# Antibody Fv design against a Poribacteria WGR domain-containing protein

The target is a WGR domain-containing protein from Poribacteria bacterium, possibly a single domain of it: MYTYEEIEFRIPVREGFYNYRQKVSPAYLVIDIDIPWASIVVHRKPGKPDDRWYVSEFSTGGSINIPKSTSRDEAVQHAVAKIRQLGREGYQKGLL

Starting Fv, numbered sequentially along each chain: VH: EVQLVQSGAEVKKPGASVKVSCKASGYRFTRRFIYWVRQAPGQGLEWIGEIIVRNGNTNFNEKFKSRATLTVDTSTSTAYLELSSLRSEDTAVYYCARGPGLGYWGQGTLVTVSS VL: DIQMTQSPSSLSASVGDRVTITCKASQNIENDLAWFQQKPGKAPKGLIRSASTLQSGVPSRFSGSGSGTDFTLTISSLQPEDFATYYCQQSDSDPWTFGQGTKVEIK

The two are predicted to dock like this:
Amino acid sequence: MYTYEEIEFRIPVREGFYNYRQKVSPAYLVIDIDIPWASIVVHRKPGKPDDRWYVSEFSTGGSINIPKSTSRDEAVQHAVAKIRQLGREGYQKGLL
Amino acid sequence: EVQLVQSGAEVKKPGASVKVSCKASGYRFTRRFIYWVRQAPGQGLEWIGEIIVRNGNTNFNEKFKSRATLTVDTSTSTAYLELSSLRSEDTAVYYCARGPGLGYWGQGTLVTVSS
Amino acid sequence: DIQMTQSPSSLSASVGDRVTITCKASQNIENDLAWFQQKPGKAPKGLIRSASTLQSGVPSRFSGSGSGTDFTLTISSLQPEDFATYYCQQSDSDPWTFGQGTKVEIK
Repeated sequence: MYTYEEIEFRIPVREGFYNYRQKVSPAYLVIDIDIPWASIVVHRKPGKPDDRWYVSEFSTGGSINIPKSTSRDEAVQHAVAKIRQLGREGYQKGLL
Repeated sequence: EVQLVQSGAEVKKPGASVKVSCKASGYRFTRRFIYWVRQAPGQGLEWIGEIIVRNGNTNFNEKFKSRATLTVDTSTSTAYLELSSLRSEDTAVYYCARGPGLGYWGQGTLVTVSS
Repeated sequence: DIQMTQSPSSLSASVGDRVTITCKASQNIENDLAWFQQKPGKAPKGLIRSASTLQSGVPSRFSGSGSGTDFTLTISSLQPEDFATYYCQQSDSDPWTFGQGTKVEIK
């Protein structure tokens, strides 16, 4: 199980010609992923609701590609696995 | 615990600029956003905008976007609001605040704009 | 801009009374609603976030409910220190906007 800290968070959105940052709610910083060079936020999709959780990189708001996840813990487990698969260099180079 | 301590009151003439500081303590400064809100005397609250402390990116109420600048100094854990081209209607108490839900507020900085 | 309308504008109540303040949003804001208390000459104090979540250190006599467009702040047993103006605020869409306030007077 992971420890979560509620935060306010925005992600980058491209909508036609416009780039802007859109609020996502609820959003949680994941405290204890045991990867000291990575920091992630688990959150809902902006706009229309679904039952999915999404994970983004804290500093940039860049998405981390994960399988469909219906709980925070599931989403974070998938994201952590992806980050470990990439390693530090892959993570830092990628938009992932 | 969490504290947001703002700079002192300012008196300005129309057309001038003001820069208000907000020093944060009691939490990891780069983990949070800083929000700015103002309140004209005897009136309600108005959101100015926010800054993402970690990367300096900002989002503004469109009303202020052309005149407001938000910055941070992470070495001193201090956020700044600068408002230019001041008018008498900018007379207000300016607050910094932190989430979630604007749960933490600075003590406010009175800015008076008069000729 | 999303308009936030509070009712009533002011009220008077006795210590121990149950006080209810309402806030109406001009469009659906889901649960992105906060409540604040402000005393004269002081900064606002956060009471409730996300419509119903009590902020840290806020007494349990305060509660929030509602979703969508209609929201309620309840003080279950009014105390002398609850004399203040109360504001709602939406954080669903930029710009974030506040209600006009409800002044609560203690008799």

Nothing here is measured in a lab: the structures are predictions, and each effect is judged from how a model rates the interface.

## 1. Heavy-chain position 33

Replacing F with L at heavy-chain position 33, in CDR-H1, makes predicted affinity much lower. F33 lightly brushes target E8, F9 and R10, while the L33 variant cannot be placed reliably on the target. The flat ring may matter more than its faint contacts suggest. F33 stays.

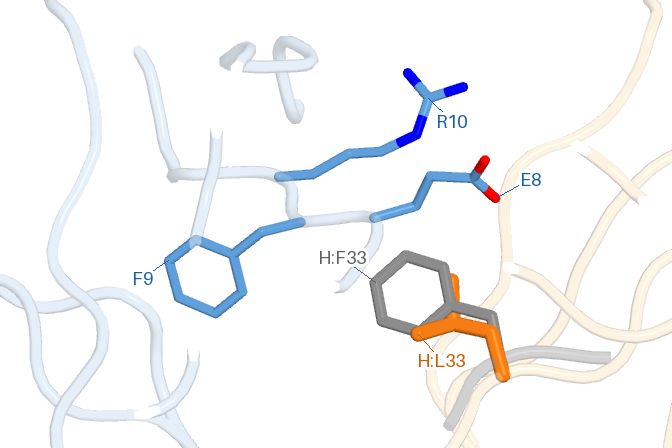
Heavy-chain F to L at position 33, overlaid on the earlier pose, with the old side chain gray, the new one orange and target E8, F9 and R10 blue. Throughout, dashed lines are the polar contacts of just the one model drawn; the text goes by what most predictions agree on, which may be fewer bonds.

## 2. Heavy-chain position 100

P to R at heavy-chain position 100, in CDR-H3, comes out far behind in the prediction. P100 rests against target E6, and with arginine the binding mode becomes uncertain. Despite the nearby acid, a compact residue that stiffens the loop seems to suit this spot better than a long cation. P100 is retained.

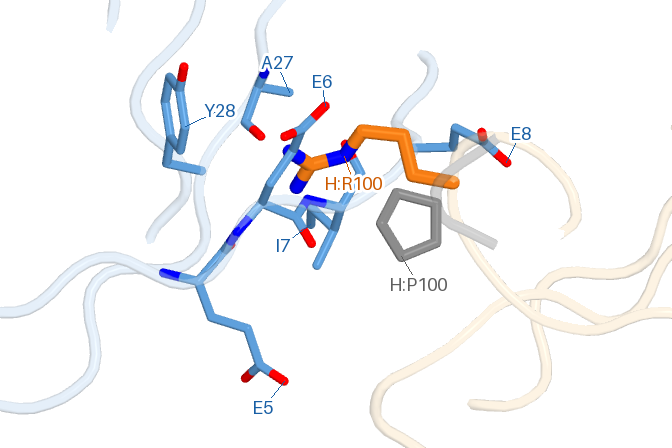
Heavy-chain P to R at position 100, overlaid on the earlier pose beside target E5 to E8, A27 and Y28.

## 3. Heavy-chain position 55

N to G at heavy-chain position 55, in CDR-H2, leaves predicted affinity about the same. N55 hydrogen-bonds to the backbone of target S59, which glycine only grazes. Heavy-chain R54 also loses its hydrogen bond to S59, and light-chain R49 its packing against target E6. These contacts appear dispensable, but the replacement is not adopted.

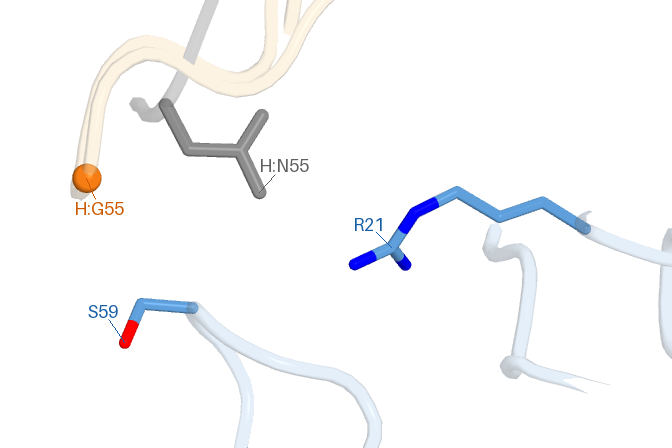
Heavy-chain N to G at position 55, with target R21 and S59.

## 4. Heavy-chain position 32

The variant with R to Y at heavy-chain position 32, in CDR-H1, scores above the starting design. R32 lies against target E5, forms a salt bridge with it and hydrogen-bonds to the backbone of target E6. Y32 holds E5 through a hydrogen bond and packing, and also reaches target I7. Covering that hydrophobic side chain plausibly outweighs the lost charge pair. Y32 is carried forward.

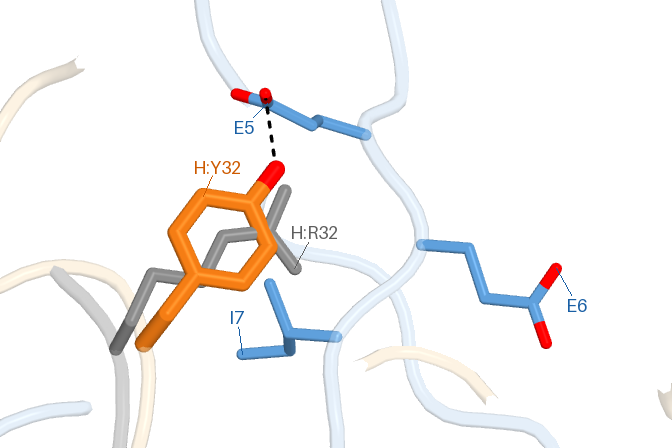
Heavy-chain R to Y at position 32, with target E5, E6 and I7.

## 5. Light-chain position 32

D to Q at light-chain position 32, in CDR-L1, is computed to be favorable. In the best design so far, D32 hydrogen-bonds to target S25, whereas Q32 bonds to both S25 and target K23. The longer amide, able to donate and accept hydrogen bonds, probably spans the pair more easily. Q32 joins the design.

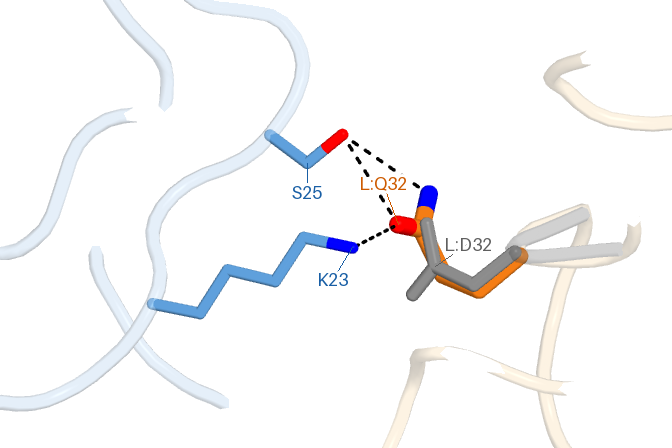
Light-chain D to Q at position 32, with target K23 and S25.

## 6. Heavy-chain position 31

For R to Y at heavy-chain position 31, in CDR-H1, the predicted effect is neutral. R31 makes a salt bridge with target E5 and leans on target L29. Tyrosine gives up the bridge and lies against target L29 and I31, so added hydrophobic contact may just offset the loss. R31 remains.

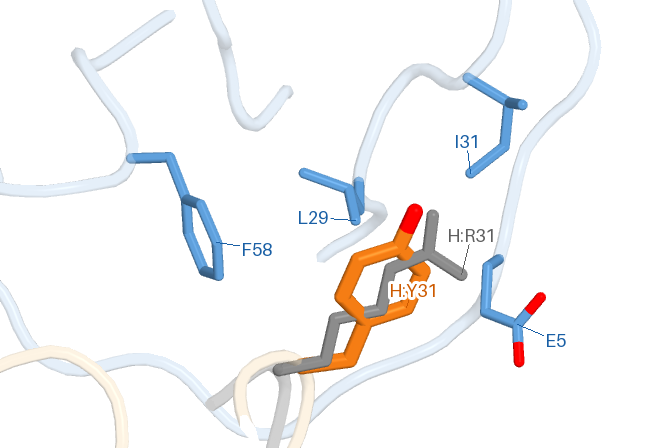
Heavy-chain R to Y at position 31, with target E5, L29, I31 and F58.

## 7. Heavy-chain position 32

Predicted affinity is much lower with Y to E at heavy-chain position 32. The tyrosine hydrogen-bonds to target E5 and covers target I7, but glutamate yields no dependable model of the complex. It likely suffers both from losing the ring and from bringing negative charge toward E5. Y32 is kept.

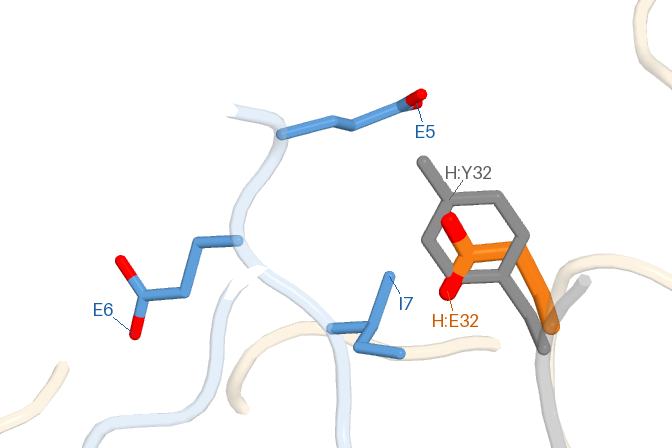
Heavy-chain Y to E at position 32, overlaid on the earlier pose beside target E5, E6 and I7.

## 8. Heavy-chain position 33

F to Y at heavy-chain position 33 comes out ahead in the prediction. In the best design so far, F33 sits against target E8, F9 and R10. Tyrosine preserves that packing and adds a hydrogen bond to the R10 backbone, the likely source of the gain. Y33 is carried forward.

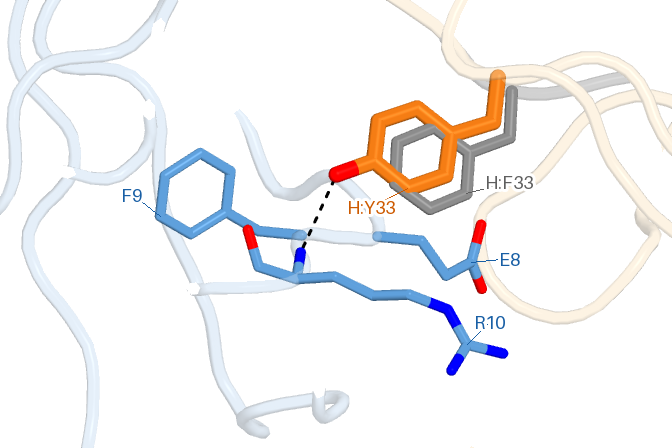
Heavy-chain F to Y at position 33, with target E8, F9 and R10.

## 9. Heavy-chain position 35

Y to P at heavy-chain position 35, in CDR-H1, is computed to be strongly unfavorable. Y35 both contacts and hydrogen-bonds to target E8, and the proline variant has no trustworthy placement. Proline cannot supply that bond and may also distort the antibody's own strand. Y35 stays.

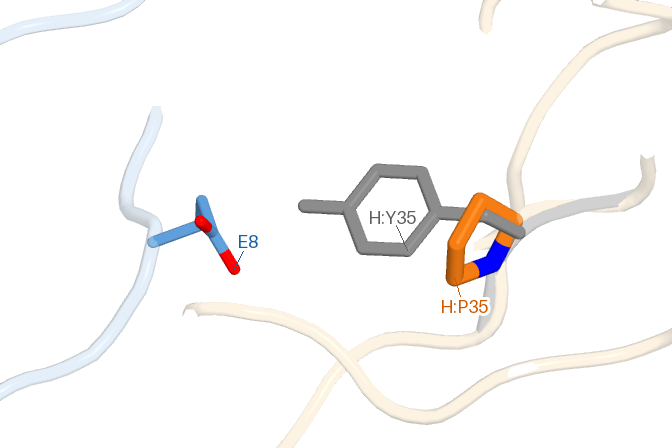
Heavy-chain Y to P at position 35, overlaid on the earlier pose beside target E8.

## 10. Light-chain position 94

With D to S at light-chain position 94, in CDR-L3, the variant scores below the best design so far. D94 forms a salt bridge with target R10, while the neutral serine makes no lasting contact with the target. This suggests that the charge pair contributes, and D94 is retained.

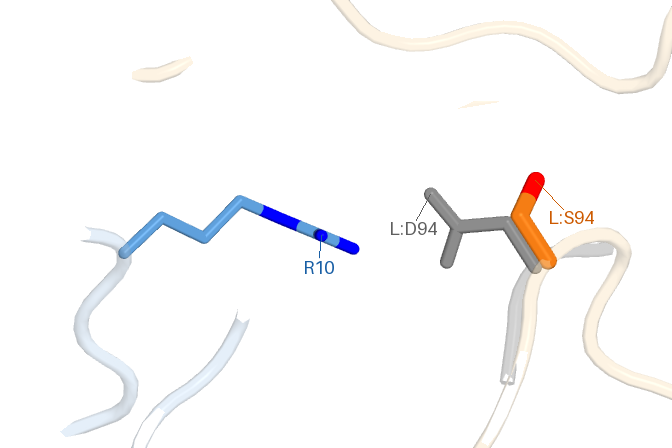
Light-chain D to S at position 94, with target R10.

## 11. Heavy-chain position 52

I to A at heavy-chain position 52, in CDR-H2, makes no clear difference to predicted affinity. I52 only skims target R21, and alanine has no consistent target contact. Its neighbors adjust: heavy-chain R54 trades its hydrogen bond to target S59 for one to the target F58 backbone and meets target F9, while heavy-chain N59 bonds to R21. These shifts appear to balance out, and I52 remains.

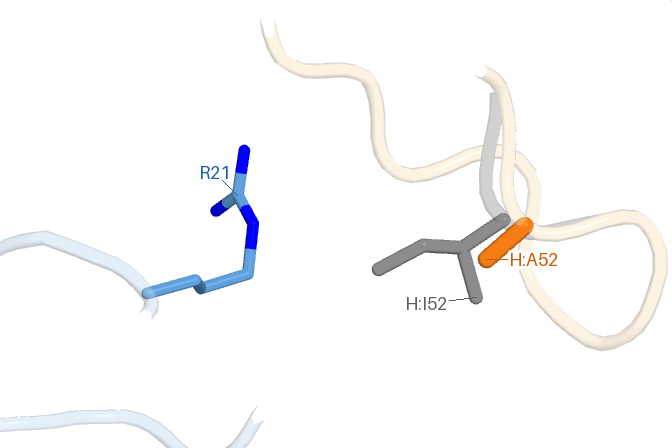
Heavy-chain I to A at position 52, with target R21.

## 12. Heavy-chain position 32

The predicted effect of Y to D at heavy-chain position 32 is strongly negative. Y32 hydrogen-bonds to target E5 and lies against E5 and I7, whereas aspartate leaves the pose unresolved. As with glutamate, an acid seems poorly matched to this acidic stretch of the target. Y32 is kept.

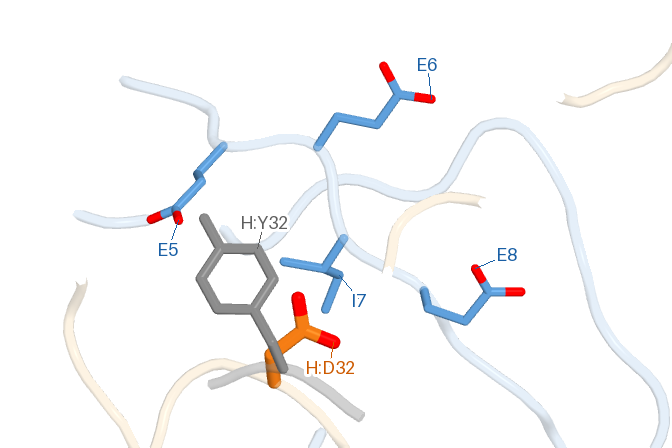
Heavy-chain Y to D at position 32, with target E5, E6, I7 and E8.

## 13. Heavy-chain position 54

Predicted affinity is higher with R to V at heavy-chain position 54, in CDR-H2. R54 rests on target F58 and S59 and hydrogen-bonds to S59. Valine keeps the packing without the bond. The contacts alone do not explain the gain, though a small hydrophobic group may sit beside F58 at less cost than a flexible, charged one. V54 is carried forward.

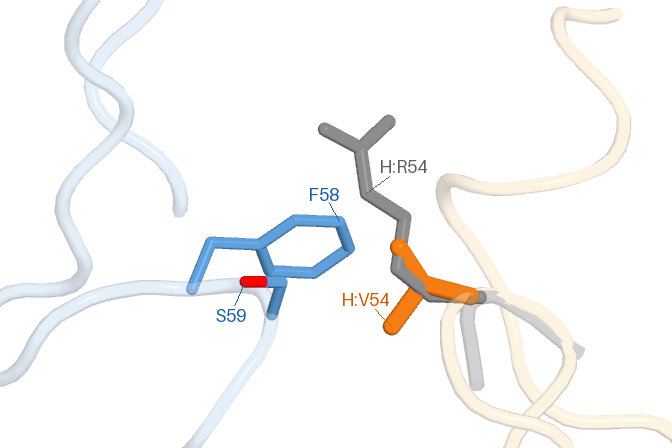
Heavy-chain R to V at position 54, with target F58 and S59.

## 14. Heavy-chain position 99

G to D at heavy-chain position 99, in CDR-H3, scores far below the best design so far. G99 hardly contacts target E8, while aspartate presses against it and hydrogen-bonds to its backbone. However, E8 loses its hydrogen bonds to heavy-chain Y35 and the heavy-chain G101 backbone. The new acid probably crowds and repels E8, disrupting a better arrangement. G99 stays.

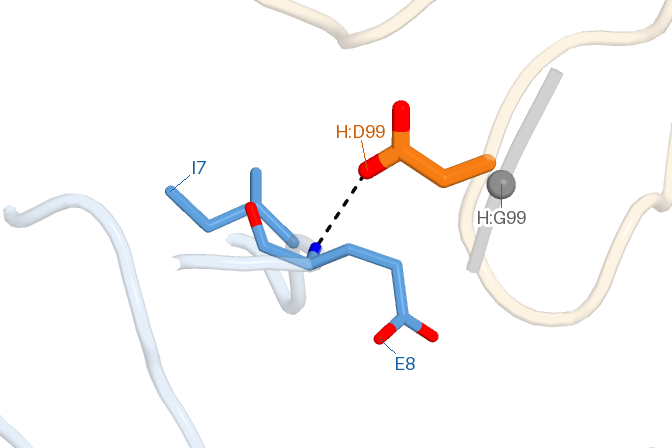
Heavy-chain G to D at position 99, with target I7 and E8.

## 15. Heavy-chain position 33

Y to R at heavy-chain position 33 falls far behind in the prediction. Y33 lies along target E8 and F9 and bonds to the target R10 backbone, but the arginine variant cannot be positioned with confidence. A possible charge pair with E8 apparently does not make up for the ring. Y33 is retained.

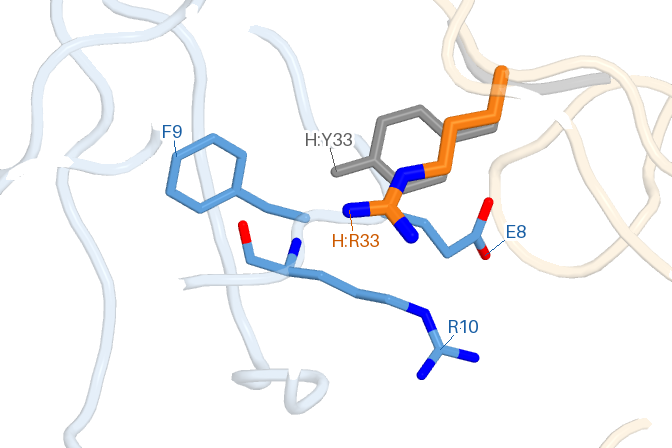
Heavy-chain Y to R at position 33, overlaid on the earlier pose beside target E8, F9 and R10.

## 16. Heavy-chain position 33

Y to K at heavy-chain position 33 is computed to be highly unfavorable. Tyrosine's packing against target E8 and F9 and its bond to the target R10 backbone give way to an uncertain complex. Since leucine, arginine and lysine all fare badly, the missing aromatic ring is a simpler explanation than charge. Y33 remains.

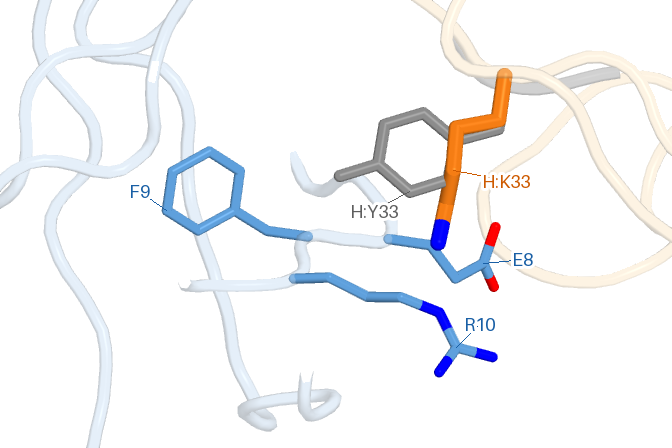
Heavy-chain Y to K at position 33, overlaid on the earlier pose beside target E8, F9 and R10.

## Final design and what the target favors

The best design overall is variant 13. It carries heavy-chain R to Y at position 32, F to Y at position 33 and R to V at position 54, plus light-chain D to Q at position 32. It comes out far ahead of the start in the prediction, with a confidently modelled interface.

Final sequence: VH: EVQLVQSGAEVKKPGASVKVSCKASGYRFTRYYIYWVRQAPGQGLEWIGEIIVVNGNTNFNEKFKSRATLTVDTSTSTAYLELSSLRSEDTAVYYCARGPGLGYWGQGTLVTVSS VL: DIQMTQSPSSLSASVGDRVTITCKASQNIENQLAWFQQKPGKAPKGLIRSASTLQSGVPSRFSGSGSGTDFTLTISSLQPEDFATYYCQQSDSDPWTFGQGTKVEIK

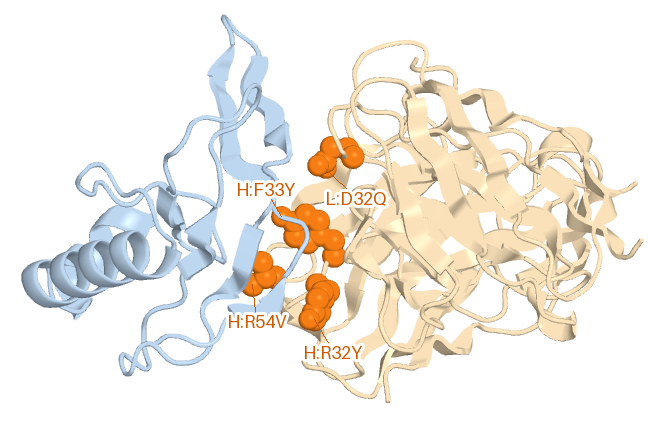
The final complex, with the target pale blue, the binder pale orange and side chains that differ from the start as orange spheres.

The predictions favor an interface centered on target E5 to R10, met by aromatic side chains that also hydrogen-bond: heavy-chain Y32 for E5 and I7, Y33 for E8, F9 and the R10 backbone, and Y35 for E8. Compact heavy-chain G99 and P100 are preferred beside them. Target R10 favors an acid at light-chain 94 and also pairs with heavy-chain E50, which is not varied here.

Farther out, the predictions favor an amide at light-chain 32 for target K23 and S25, and a small hydrophobic residue at heavy-chain 54 for target F58. Heavy-chain 31, 52 and 55 tolerate the replacements tried. They disfavor acids at heavy-chain 32 or 99, near the target's glutamates, as well as loss of the ring at heavy-chain 33, proline at 35 and arginine at 100.